The target was a putative pyridoxamine 5'-phosphate oxidase domain-containing protein from Desulfomicrobiaceae.

Target sequence: MSDFVDTDVRTRALALMGAERSAVLALCHEGRPRCFQMAVALEAEGRRVYLATSQDSSKYSMLLACPWVCLFFSTARNRDSDPQHAATLEVQGVIEPVAGAHKLQARQLLVARHGALEQFLCNPGTRILAVRMTRLVLTERFQQVAVLDVDS

Starting minibinder sequence: GPEERERELEEARVQIEELAREVGEEHPGAGRNELMEPFLAKLTERFTEEELDEDVQAIALKAFLEMLRAA

All structures and outcomes were computed, with each effect judged by comparing predicted interfaces rather than by experiment.

## Candidate 1: positions 38 and 55

The starting binder received two substitutions, P to A at position 38 and D to E at position 55. P38 had no steady target contact, and D55 grazed target P124. The pair was predicted to strengthen binding, so this candidate became the parent, the design on which further substitutions were made.

E55 rested against P124, and binder R32 and N33 gained hydrogen bonds to target Q108. Longer reach at 55 or a more regular second helix without proline may have helped.

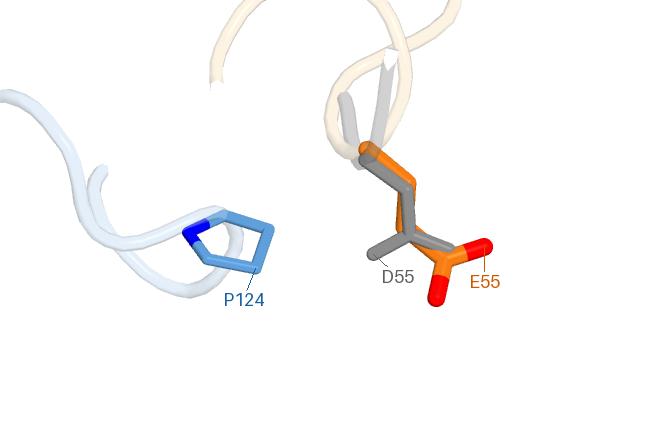
D to E at position 55 beside target P124, with the old side chain gray, the new one orange and the target blue. In every panel, a dashed line is a polar contact in that particular model; a bond that most other predictions lack is treated as absent in the text.

## Candidate 2: positions 62 and 69

The substitutions were K to I at position 62 and R to N at position 69. K62 lay against target C122, and R69 formed a salt bridge with target E118. Of the two designs, the parent was the better predicted binder.

I62 still met C122, but the short, neutral N69 lost contact with the target. The missing salt bridge was the likelier cost.

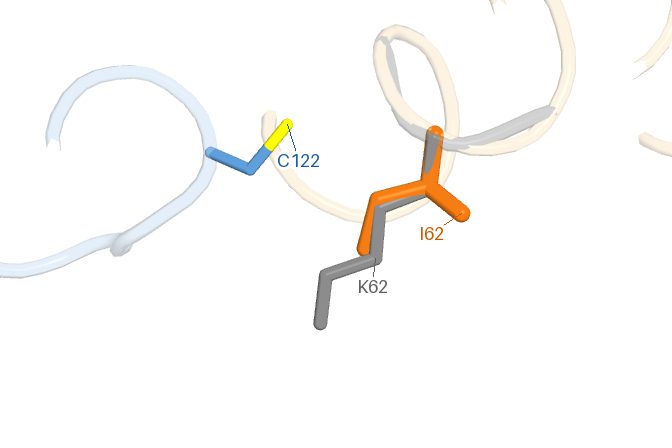
K to I at position 62, beside target C122.

## Candidate 3: positions 39 and 43

This candidate combined F to V at position 39 with L to A at position 43, both in the second helix. F39 leaned on target L104, which L43 only brushed. Against the parent, its modelled hold was much looser.

V39 no longer reached L104, while A43 stayed marginal. Despite new contacts elsewhere, hydrogen bonds to target Q108 and the L104 backbone disappeared. Shrinking both side chains probably undermined the helix packing that supported the interface.

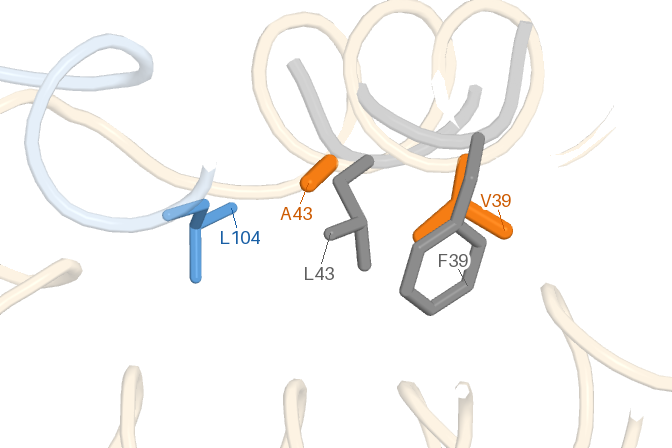
F to V at position 39 and L to A at position 43, near target L104.

## Candidate 4: positions 61 and 65

The third helix received L to I at position 61 and L to F at position 65. L61 nestled among target L104, R107, L121 and C122, while L65 met target V111 and E118. The prediction was for weaker binding.

I61 lost L121, and F65 spread onto target Q108 and C122. Binder F39, E55 and Q57 also lost interactions. Both replacements were hydrophobic, so shape was probably the difficulty.

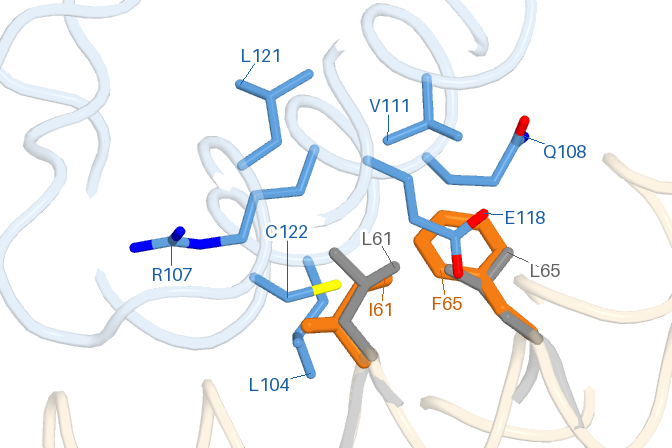
L to I at position 61 and L to F at position 65, with target residues including V111, L121 and C122.

## Candidate 5: position 54

The sole substitution was E to D at position 54. E54 formed salt bridges with target K103 and R107 and touched target P124 and R127. Neither parent nor candidate emerged as the better predicted binder, so the parent stayed.

D54 kept those bridges and added one to R127, but lost the packing contacts. This basic patch apparently accepted either acid.

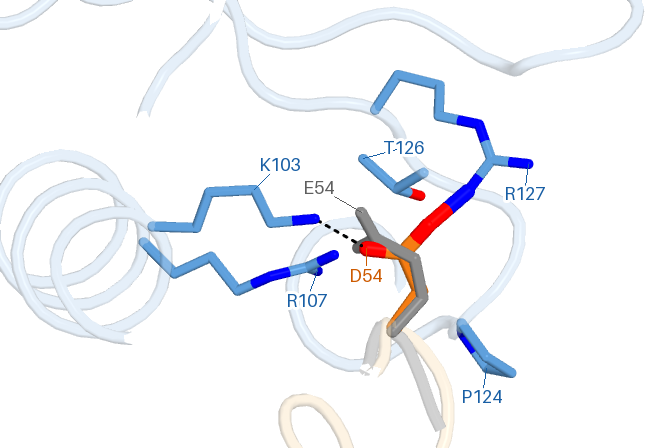
E to D at position 54, among target K103, R107 and R127.

## Candidate 6: position 61

Here the substitution was L to H at position 61, the leucine enclosed by target L104, R107, L121 and C122. The candidate's computed grip was far looser than the parent's.

The binder could not be placed reliably, leaving its contacts unknown. A rigid, polar ring probably suited this largely nonpolar pocket poorly.

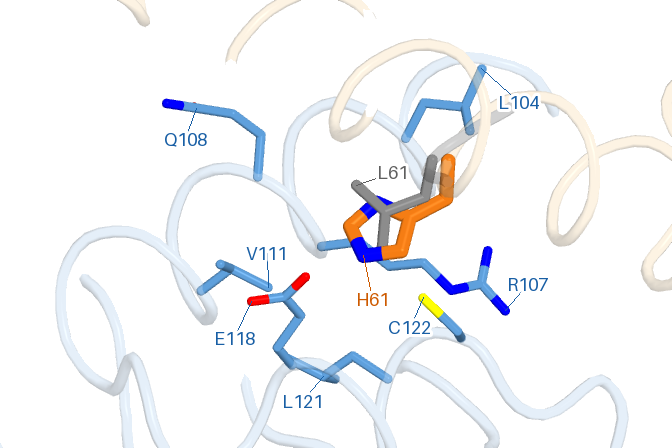
L to H at position 61, with target L104, R107, L121 and C122.

## Candidate 7: positions 54 and 55

E to D at position 54 was paired with E to R at position 55. E54 bridged to target K103 and R107, and E55 touched target P124. Predicted binding was essentially unchanged, and the parent was retained.

D54 paired with target K103 and R127, while R55 still touched P124. The tolerated reversal suggested that charge mattered little at 55.

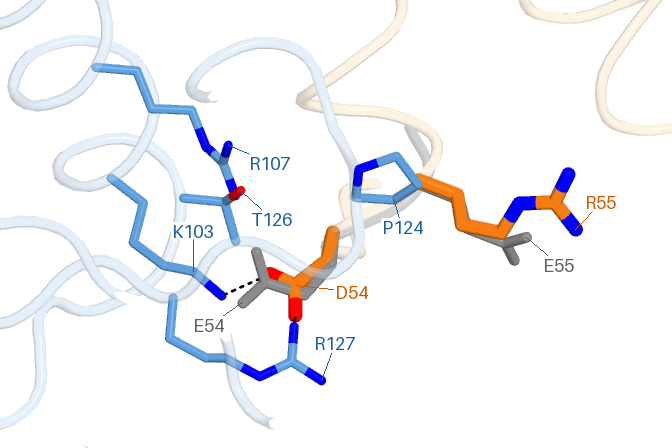
E to D at position 54 and E to R at position 55, near target K103, P124 and R127.

## Candidate 8: positions 54 and 55

The same glutamates, facing the target's basic patch and P124 respectively, underwent E to W at position 54 and E to M at position 55. The parent was by far the better predicted binder.

W54 lay against target R127 without any salt bridge, and M55 kept P124. Since 55 had tolerated arginine, replacing the acid at 54 with a bulky ring was the probable cause.

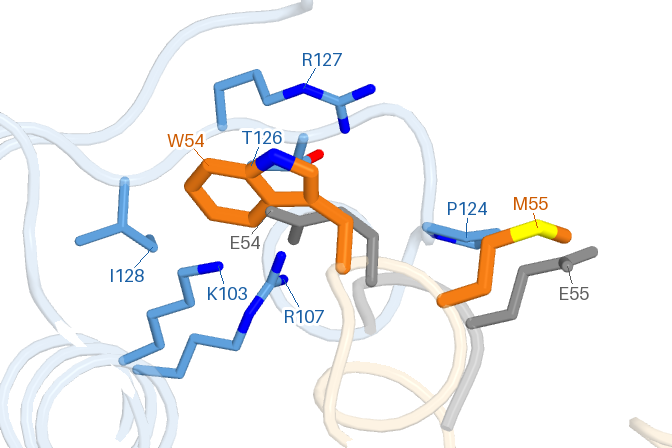
E to W at position 54 and E to M at position 55, near target K103, R107, P124 and R127.

## Candidate 9: position 69

This candidate carried only R to E at position 69, altering the salt-bridge partner of target E118. Its modelled hold was looser than the parent's.

E69 put a negative charge close to E118. Together with the earlier asparagine result, this suggested that the site favored a positive partner.

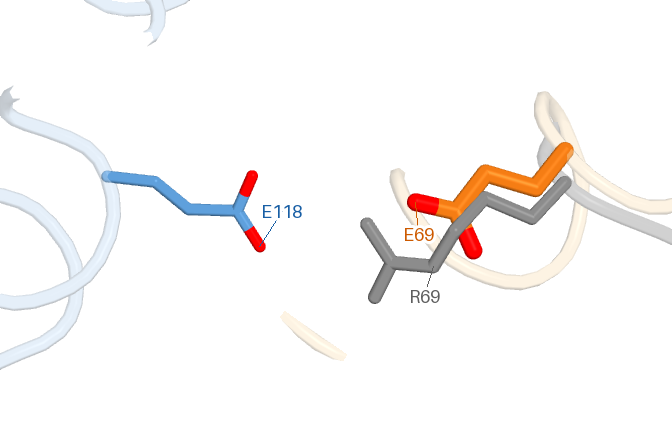
R to E at position 69, opposite target E118.

## Candidate 10: positions 2 and 28

The substitutions were P to R at position 2, in the first helix, and P to A at position 28, in a loop. Neither proline steadily touched the target. The pair made no appreciable difference to predicted binding and was not kept.

The new residues likewise made no steady contact, which probably explained the indifference.

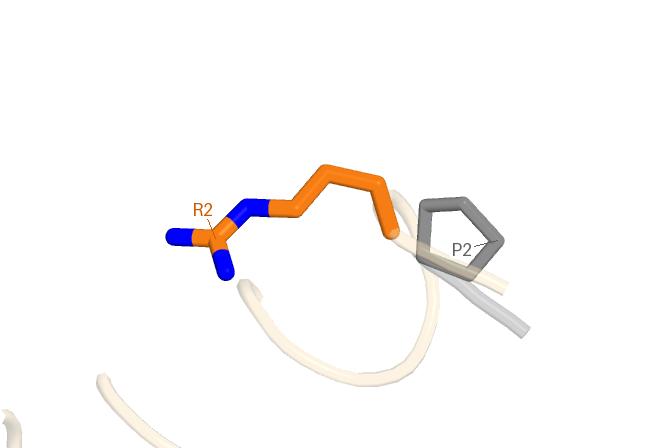
P to R at position 2, with no target residue near enough to draw.

## Candidate 11: positions 36 and 61

M to T at position 36 accompanied L to Y at position 61. M36 covered target L104, Q105 and Q108, and L61 occupied the pocket beside target L121. The prediction favored the parent by a wide margin.

No dependable binding arrangement emerged. Tyrosine may have overfilled the pocket, although the shorter threonine could also have contributed.

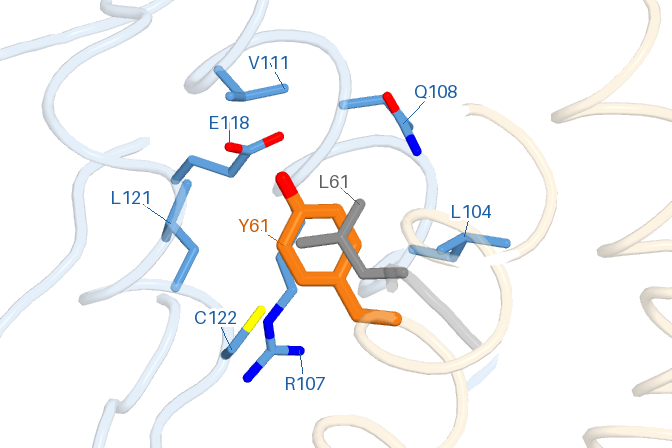
L to Y at position 61, with target L104, R107, L121 and C122.

## Candidate 12: positions 44 and 58

Next came T to M at position 44 and A to V at position 58. T44 skimmed target A101, and A58 touched target P124. The computed hold was neither firmer nor looser, so the parent stood.

M44 settled against A101, and V58 added target C122 and N123. However, binder E54 lost its packing against target R127, and binder L61 lost target L121. Gains and losses may have cancelled.

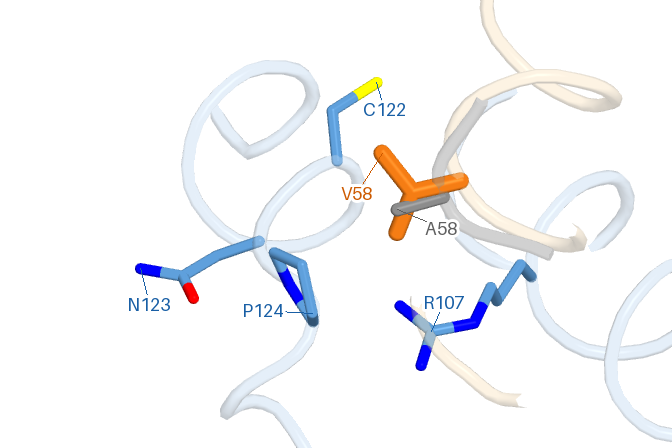
A to V at position 58, beside target C122, N123 and P124.

## Candidate 13: positions 36 and 54

This candidate joined M to F at position 36 with E to D at position 54. M36 lay across target L104, Q105 and Q108, and E54 bridged to target K103 and R107. Binding was predicted to be stronger, and the candidate became the parent.

F36 covered the same residues, and D54 added a bridge to target R127, although binder F39 and L40 lost L104. Because D54 alone had changed little, the broad ring of F36 probably helped, alone or together with D54.

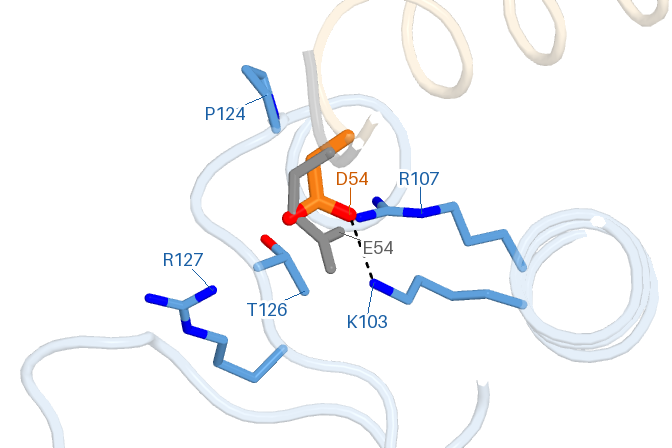
E to D at position 54, facing target K103, R107 and R127.

## Candidate 14: positions 61 and 65

The substitutions were L to R at position 61 and L to Y at position 65. In this parent, L61 contacted target R107, Q108, L121 and C122, and L65 contacted target V111 and E118. The parent was much the better predicted binder.

The candidate's position on the target was uncertain. Burying a positive charge beside R107 was a plausible penalty, though tyrosine's effect could not be separated.

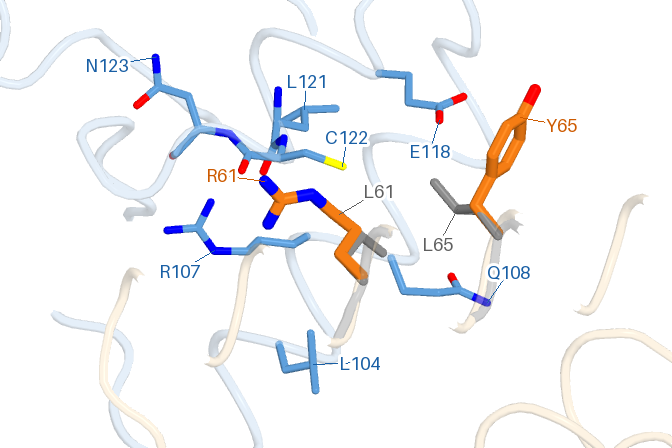
L to R at position 61 and L to Y at position 65, laid onto the parent's pose near target R107, E118 and L121.

## Candidate 15: position 57

The single substitution was Q to T at position 57. Q57 touched target K103 and L104 and hydrogen-bonded to the backbone of target G100 and L104. The candidate's predicted hold was firmer, and it replaced the parent.

T57 still touched K103 and L104 but hydrogen-bonded to target R107 instead. Binder F39 and L40 regained L104, while binder D54 lost its bridge to target R127. The compact threonine may have let both helices close around L104.

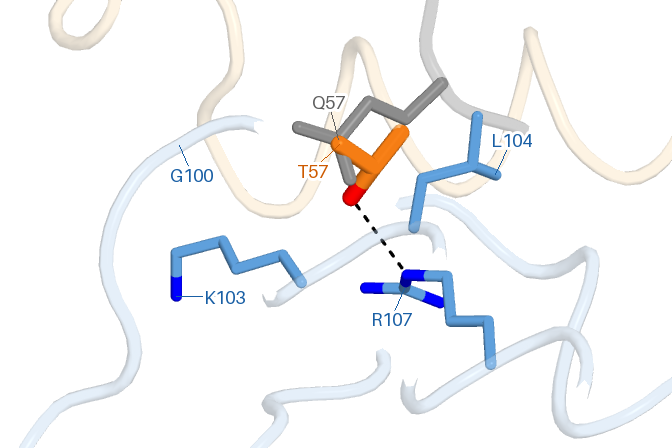
Q to T at position 57, with target G100, K103, L104 and R107.

## Candidate 16: positions 36 and 64

F to M at position 36 was combined with F to Y at position 64. F36 covered target L104, Q105 and Q108, while F64 only grazed Q108. Predicted binding was about the same, and the parent was kept.

M36 lost Q105, and Y64 remained peripheral. Any advantage of phenylalanine at 36 therefore seemed to depend on its surroundings, or was offset here by Y64.

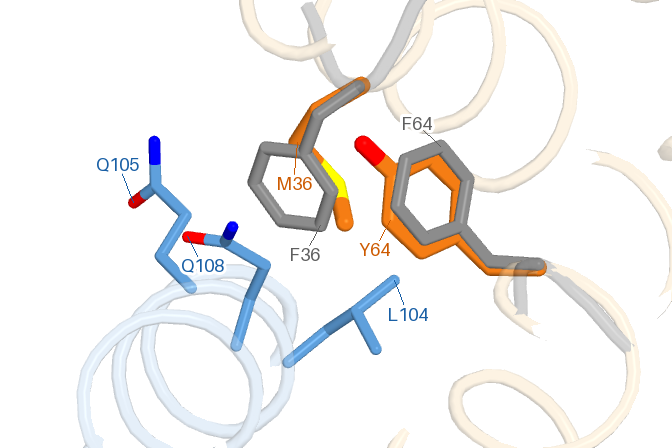
F to M at position 36 and F to Y at position 64, near target L104, Q105 and Q108.

## The resulting design

Candidate 15 was the best overall, with a confidently modelled interface and far better predicted binding than the start. It carried F36, A38, D54, E55 and T57 as its substitutions.

Final sequence: GPEERERELEEARVQIEELAREVGEEHPGAGRNELFEAFLAKLTERFTEEELDDEVTAIALKAFLEMLRAA

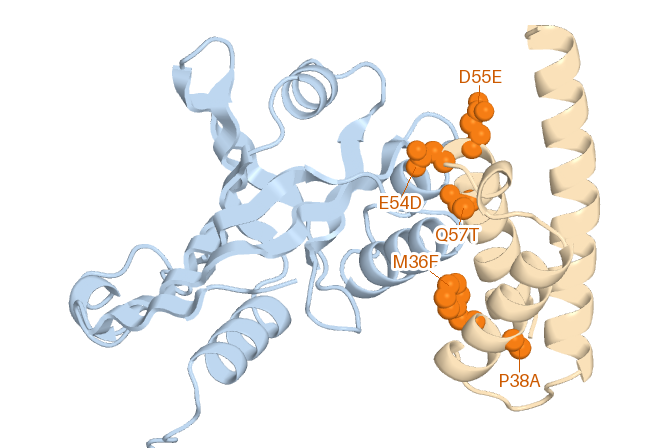
The final complex, with the target pale blue, the binder pale orange and the substituted side chains as orange spheres.

The predictions favored a hydrophobic center flanked by complementary charges. Binder position 61 did best with leucine against target V111, L121 and C122, with L65 alongside. Large nonpolar residues at binder positions 36, 39 and 40 covered target L104, and a small threonine at 57 linked L104 with R107. At the flanks, the target favored an acid at binder position 54 for its K103 and R107, and arginine at 69 for its E118.

Binder positions 55 and 58 were more forgiving. The changes to avoid, on these predictions, were polar rings or charge at 61, reshaping 61 and 65 together, shrinking 39 and 43 together, and giving up the salt bridges at either flank.